Fitting an antibody Fv to a DUF7662 domain

How does an antibody cover a patch where greasy and polar side chains lie side by side? The site considered here, on a DUF7662 domain-containing protein from Bacillales, is mostly helical and mixes phenylalanine, methionine, leucine and isoleucine with amides and charged groups. Burying hydrocarbon is generally favorable, but any polar group that loses its water along the way needs a new partner.

Target sequence: MRGEKYLQLQQFLKSNGSECITLSFGNIEMILGFKLPDSAYKYSAWWSNNIGSHTQAHSWVDAGYKTQSIQLGNQVIFKKDIIR

Starting Fv: VH: DVQLQESGPSLVKPSQTLSLTCSVTGDSITSYAWSWIRKFPGNRLEYMGYVDYDGSAYYNPSLKSRISITRDTSKNQYYLDLNSVTTEDTATYYCANRGGRYWGQGTLVTVSA VL: DIVLTQSPATLSVTPGNSVSLSCRASQSISGFVHWYQQKSHESPRLLIKANSLLLSGIPSRFSGSGSGTDFTLSINSVETEDFGMYFCQQFYQRSLTFGGGTKLEIK

Predicted complex (target, then binder):
């Protein structure tokens, strides 16, 4: 493995650039090429925007997004993070 | 290194069930969702369906009355059953992971009286 | 189901020239498109995932772009090993579909 586990999600979000992006779990797994971990299915905390405690959050926070809405096992809505 | 191999009959008669096996080596079958794709004469690809990580399956609507995709995690295999075949089902059948990185070699199945 | 229309059906090119292959979706698919190459007697090979993400080991002369309904696979300076079929595939819906393909052949 030559990079960060979730780097391809970051790359997708950065290249997409839409204000609001809805990704099903299936979409995310097609982008990544592997299954999300069981904790991503079970706990909304896995999707927390706190990069200090949830390193996977780098994959969307560093692309300029935050998770806005989480439906576990179904979809995640990412919204551009407007920083003042 | 993940490898896939299709196996099954090369000739099936109309009205019979086409049954194929995909054998997976190099990783556990539970690591991916698994698809069947077929290529018709004339180079058209059709996505037939997949079995997901939890064993649930999703099928192309044009096939959903005739198709079943299942897996056996103990044998590291997954399967295609296509019922009531006609000559229009003649194609090369591929197994692949849903993400499209790993493909079998393909197996030509001819449906003929 | 989402229909993907690829054009042209056949594209003849002299090696060294650049080409663009079109994939048009019947509805917006938000960049949820993969691109495959299939050479004669081979299985499909994933080139680009999710519109623009080039897979490891694929030459940098391949690139993907587009948005909404219009997506493009570009090959800069076509080489002889690039001839074959190219397919787009959408994963916007669980009911995945392929485009009809573009045959890239030597002029």

All structures and outcomes below come from a structural model, so they are plausible predictions that no experiment has checked. HC and LC mark the binder's heavy and light chains, and numbering is sequential along each chain rather than by an antibody scheme. Each candidate is made from, and compared with, the parent, meaning the best design so far.

At the start, LC Phe32 and LC Phe91 lie over the target's hydrophobic residues, LC Lys49 and LC Leu53 meet target Gln8, and HC Tyr53 and HC Arg98 reach target Glu29.

1. Q: What follows from LC Phe32Tyr/Leu53Trp, in CDR-L1 and CDR-L2? A: The candidate is predicted to bind far worse, and the parent stays. LC Tyr32 keeps the old ring's contacts with target Phe12, Leu23 and Asn27 and adds a hydrogen bond to the backbone of target Thr22. LC Trp53 still lies against target Gln8 and Gln11, now also reaching Leu7 and hydrogen bonding to Gln8. These added contacts do not explain the loss, though extra bulk or the burial of polar atoms may carry a cost.

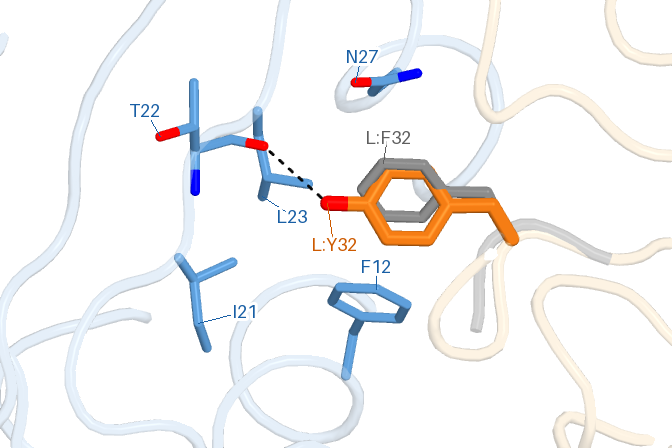
LC Phe32Tyr, with the old side chain in gray, the new one in orange, and target residues including Phe12, Thr22, Leu23 and Asn27 in blue. Only one of the repeated predictions is pictured each time, with dashes for its possible hydrogen bonds; the discussion ignores those that don't recur across predictions.

2. Q: How does HC Tyr53Arg/LC Phe91Leu, in CDR-H2 and CDR-L3, fare? A: It is a much poorer predicted binder and is set aside. In the parent, HC Tyr53 rests against target Glu29 and Lys35, while LC Phe91 covers target Asn27, Met30 and Ile31 and hydrogen bonds to Asn27 through its backbone. The candidate cannot be placed reliably, so its contacts are unknown. Leucine may cover too little, and arginine may be repelled by target Lys35.

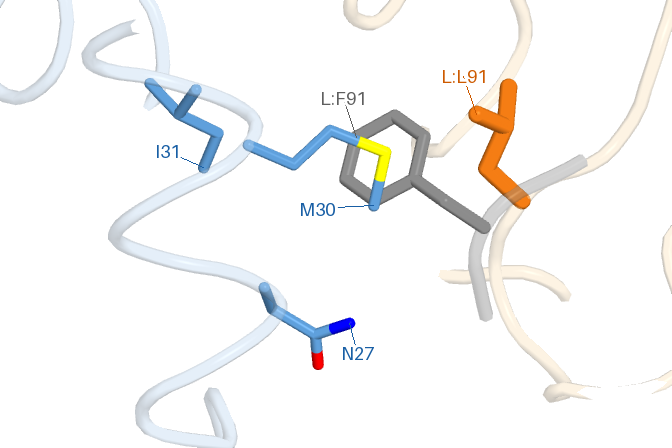
LC Phe91Leu beside target Asn27, Met30 and Ile31.

3. Q: What about arginine at both positions, HC Tyr53Arg/LC Phe91Arg? A: This too is predicted to bind far more weakly than the parent, which is retained. No dependable binding arrangement emerges. A charge would plausibly be costly where the ring covered target Met30 and Ile31, but this candidate shares HC Arg53 with the previous one, so the LC replacement cannot take the blame alone.

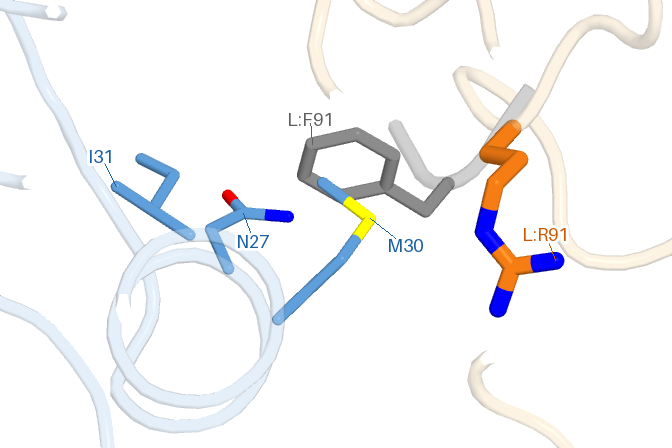
LC Phe91Arg with target Asn27, Met30 and Ile31.

4. Q: What is the effect of HC Gly99Tyr/LC Leu53His, in CDR-H3 and CDR-L2? A: The pair is predicted to bind worse and is not kept. HC Gly99 only grazes target Met30, whereas tyrosine spreads over target Glu29, Met30, Gly33 and Phe34. LC His53 stays against target Gln8 and trades packing on Gln11 for a hydrogen bond. Elsewhere, HC Arg98 leaves target Met30 and LC Lys49 loses its bond to the backbone of target Ile31, suggesting that the new side chains fit at their neighbors' expense.

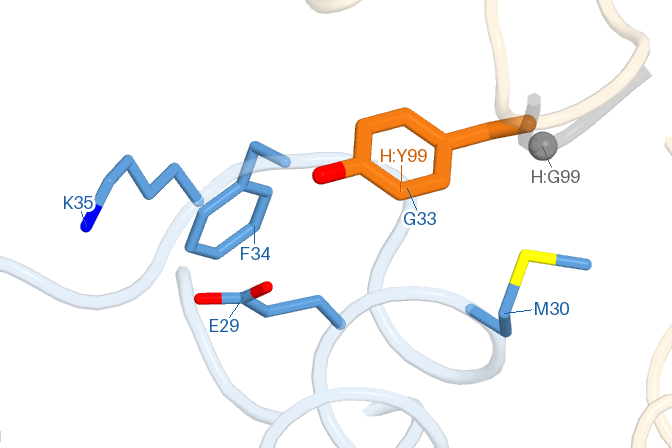
HC Gly99Tyr among target Glu29, Met30, Gly33 and Phe34.

5. Q: How do two acidic replacements, HC Tyr53Asp/LC Leu53Glu, compare with the parent? A: They give a far poorer predicted binder, and both are dropped. The model finds no trustworthy pose. Aspartate would put a negative charge where tyrosine touched target Glu29, and glutamate would put one where leucine met target Gln8 and Gln11, so repulsion or the cost of shedding water may be responsible.

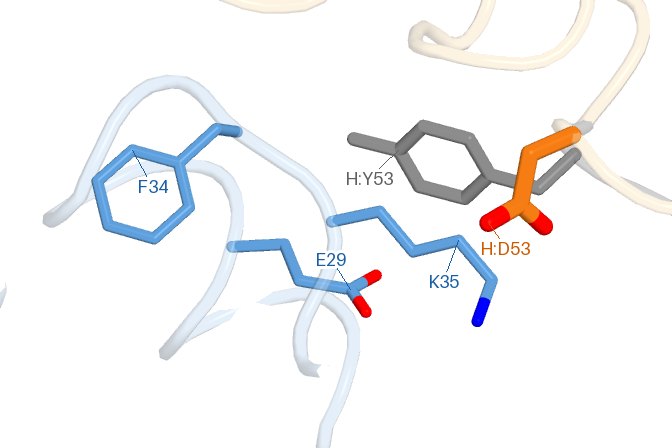
HC Tyr53Asp laid onto the parent's pose, near target Glu29, Phe34 and Lys35.

6. Q: What happens with HC Tyr53His/Arg101Gln, in CDR-H2 and CDR-H3? A: The candidate is predicted to bind better and becomes the parent. Where tyrosine leaned on target Glu29 and Lys35, HC His53 hydrogen bonds to Lys35 and touches Tyr41. HC Gln101 settles against target Gly33, whereas arginine had no lasting contact. Target Lys35 also gains a salt bridge with HC Asp52 and a backbone-to-backbone bond with HC Ser31, and HC Tyr32 meets target Phe34, although LC Ser30 loses its backbone bond to target Asn16. Smaller polar side chains and less positive charge may suit the target's Lys35 loop, but neither replacement is tested alone.

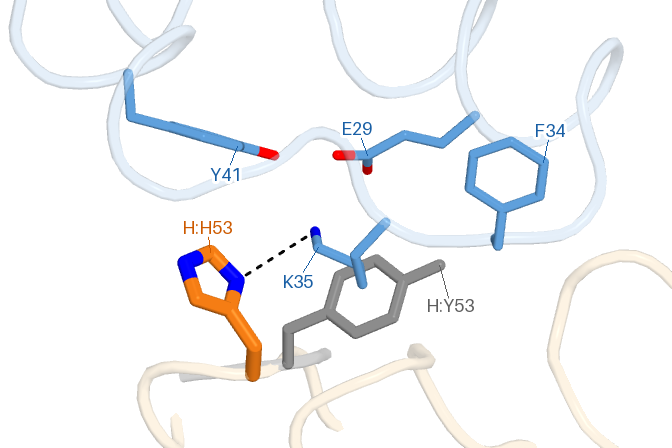
HC Tyr53His with target Glu29, Phe34, Lys35 and Tyr41.

7. Q: What comes of HC Asp52Phe/LC Lys49Glu, in CDR-H2 and the LC framework? A: Predicted binding is much weaker, so the parent stands. HC Asp52 sits near the like charge of target Glu29 but pairs with Lys35, which phenylalanine cannot do. LC Lys49 hydrogen bonds to target Gln8 and the backbone of Ile31 and Leu32, and glutamate cannot donate to backbone carbonyls. Either loss could matter, though the candidate's placement is too uncertain to tell.

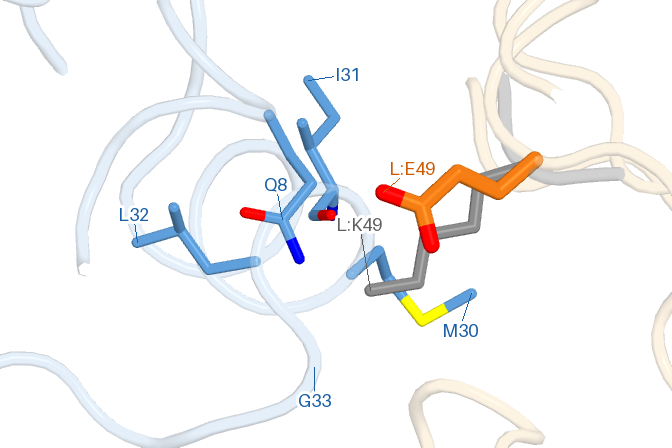
LC Lys49Glu near target Gln8, Ile31 and Leu32.

8. Q: How does the aromatic exchange HC Tyr32Phe/LC Phe91Trp, in CDR-H1 and CDR-L3, turn out? A: It is predicted to bind worse and is not carried forward. HC Phe32 touches target Gly33 and Phe34 as tyrosine did. LC Trp91 preserves the backbone bond to target Asn27 and the packing against Asn27, Met30 and Ile31. The unchanged contacts leave the decline unexplained.

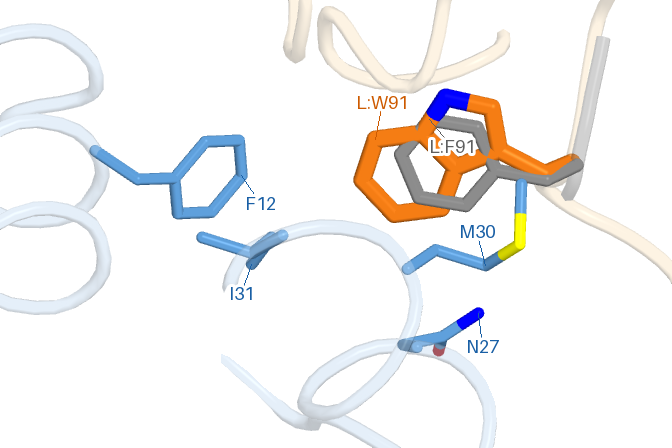
LC Phe91Trp with target Phe12, Asn27, Met30 and Ile31.

9. Q: What do two glycines, HC Asp52Gly/LC Phe91Gly, do? A: The result is a much poorer predicted binder, leaving the parent in place. The side chains that paired with target Lys35 and covered target Met30 and Ile31 are gone, and the model settles on no clear complex. Glycine may also loosen both binder loops.

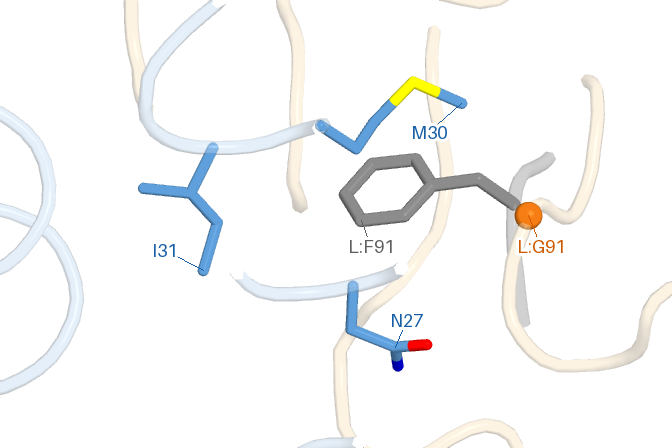
LC Phe91Gly beside target Asn27, Met30 and Ile31.

10. Q: Where does HC Thr30Asp/LC Phe91Trp, in CDR-H1 and CDR-L3, stand? A: It is predicted to bind about as well as the parent, which is kept. HC position 30 only brushes target Lys35 with either side chain, and LC Trp91 again reproduces phenylalanine's contacts with target Asn27, Met30 and Ile31. Tryptophan therefore seems tolerable. That points toward HC Tyr32Phe as the liability in candidate 8, unless the aspartate here offsets a cost.

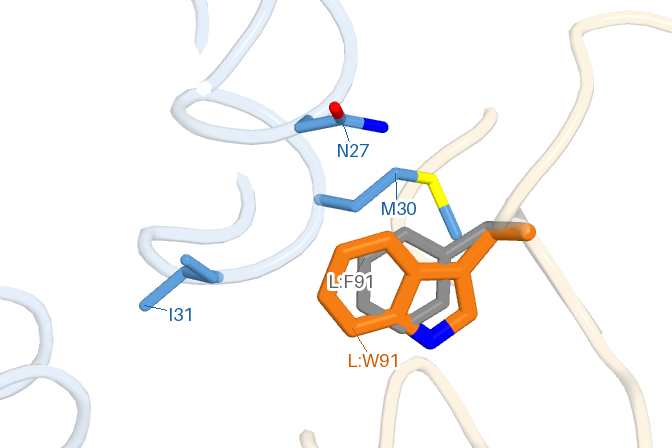
LC Phe91Trp near target Asn27, Met30 and Ile31.

11. Q: What results from LC Leu53Phe/Tyr92Thr, in CDR-L2 and CDR-L3? A: This candidate is predicted to bind more weakly and is discarded. In the current parent LC Leu53 contacts target Gln11 and Phe12, but phenylalanine retains only Gln11. LC position 92 hardly meets target Asn27 before or after. A flat ring may fit less well than branched leucine, although an indirect effect of the threonine remains possible.

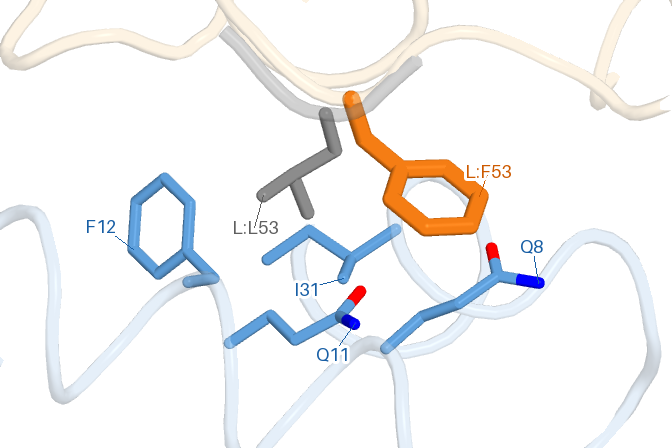
LC Leu53Phe with target Gln8, Gln11 and Phe12.

12. Q: How does HC Ser31Ile/LC Phe32Asp, in CDR-H1 and CDR-L1, perform? A: It is predicted to bind far worse, and neither replacement is kept. In the parent, HC Ser31 bonds to target Lys35 backbone to backbone, and LC Phe32 covers target Phe12, Leu23 and Asn27. The new contacts cannot be assigned with confidence. A carboxylate on that largely oily surface is a likely penalty, and isoleucine might also disturb the HC loop.

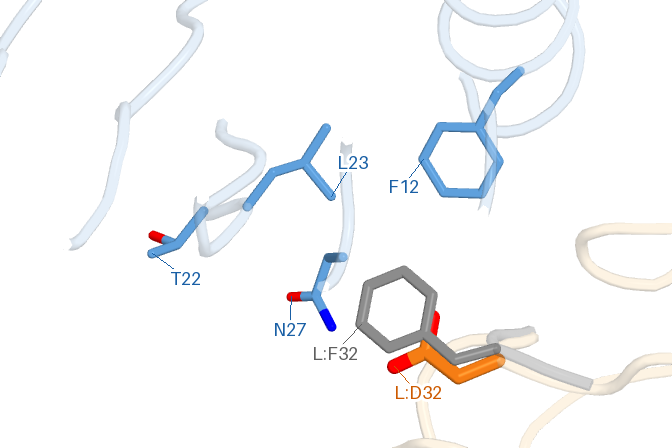
LC Phe32Asp laid onto the parent's pose, near target Phe12, Leu23 and Asn27.

13. Q: What follows from HC Gly99Ala/LC Phe32Leu, in CDR-H3 and CDR-L1? A: Predicted to bind more tightly, this candidate becomes the parent. HC Ala99 rests on target Met30, which glycine only skimmed, and LC Leu32 keeps the ring's contacts with target Phe12, Leu23 and Asn27. Hydrogen bonds appear between HC His53 and target Glu29, HC Gln101 and the target Gly33 backbone, and the LC Ser30 backbone and target Asn16. Meanwhile HC Ser31 and HC Asp52 lose their bonds to target Lys35, and HC Tyr32 leaves target Phe34. Compact nonpolar side chains may let the Fv seat differently, with the credit belonging to the pair.

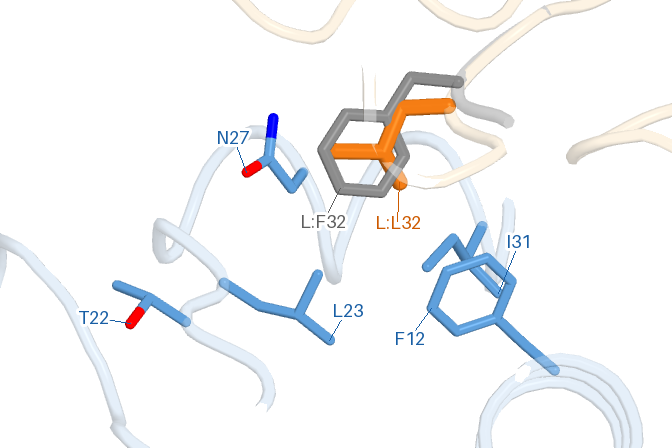
LC Phe32Leu among target Phe12, Leu23, Asn27 and Ile31.

14. Q: What is the effect of HC Ala99Asn/LC Phe91Leu, in the two CDR3 loops? A: The candidate is a far poorer predicted binder, so the parent remains. HC Asn99 still touches target Met30, but brings a polar amide to it. LC Leu91 keeps the backbone bond to target Asn27 and the contact with Met30, while giving up packing against Asn27 and Ile31. LC Leu32 picks up target Ile31, yet LC His34 leaves target Met30 and HC Gln101 loses its bond to target Gly33. As in candidate 2, leucine may be too small to stand in for this ring.

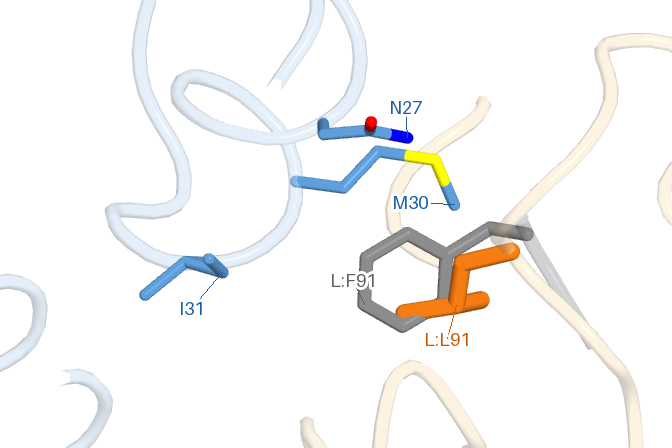
LC Phe91Leu with target Asn27, Met30 and Ile31.

15. Q: How does HC Arg98Leu/LC Phe91Tyr, also in the CDR3 loops, fare? A: It is predicted to bind worse and is not adopted. HC Leu98 lies against target Met30 as arginine did. LC Tyr91 holds the contacts with target Asn27 and Met30 but loses Ile31, and the bond from HC His53 to target Glu29 disappears. The hydroxyl may shift the ring, or removing a positive charge near that glutamate may be unfavorable.

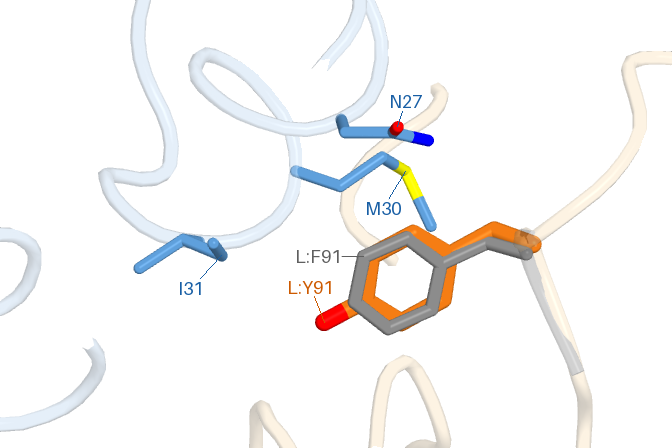
LC Phe91Tyr beside target Asn27, Met30 and Ile31.

The best design overall is candidate 13, which carries HC Tyr53His/Gly99Ala/Arg101Gln and LC Phe32Leu. It is predicted to bind far better than the starting Fv, and its interface is modelled with confidence.

Final Fv: VH: DVQLQESGPSLVKPSQTLSLTCSVTGDSITSYAWSWIRKFPGNRLEYMGYVDHDGSAYYNPSLKSRISITRDTSKNQYYLDLNSVTTEDTATYYCANRAGQYWGQGTLVTVSA VL: DIVLTQSPATLSVTPGNSVSLSCRASQSISGLVHWYQQKSHESPRLLIKANSLLLSGIPSRFSGSGSGTDFTLSINSVETEDFGMYFCQQFYQRSLTFGGGTKLEIK

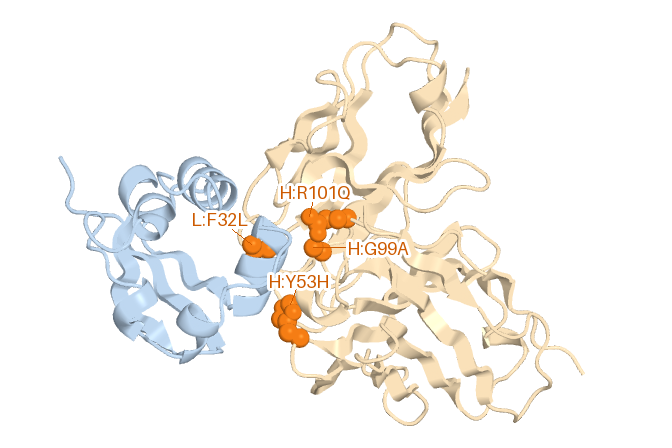
The whole final complex, with the target in pale blue, the binder in pale orange and the side chains that differ from the start as orange spheres.

What does this target want from a binder? Because replacements always come in pairs here, preferences at single positions are inferences. The predictions favor nonpolar cover for target Phe12, Leu23, Met30 and Ile31: leucine at LC 32, a small alanine at HC 99, and an aromatic ring at LC 91, where phenylalanine serves and tryptophan appears tolerated. LC Ala50, LC His34 and HC Arg98 complete that packing.

Around this center, they favor hydrogen bonding from histidine at HC 53 to target Glu29, from glutamine at HC 101 to the target Gly33 backbone, and from lysine at LC 49 to target Gln8 and the Ile31 backbone. Leucine remains the preferred side chain at LC 53, as does aspartate at HC 52.

The predictions disfavor candidates with charges at LC 32, LC 53, LC 91 or HC 53, a reversed charge at LC 49, no ring at LC 91, tyrosine at LC 32, or larger side chains at LC 53 and HC 99. On this site, added contacts alone do not make a better predicted binder.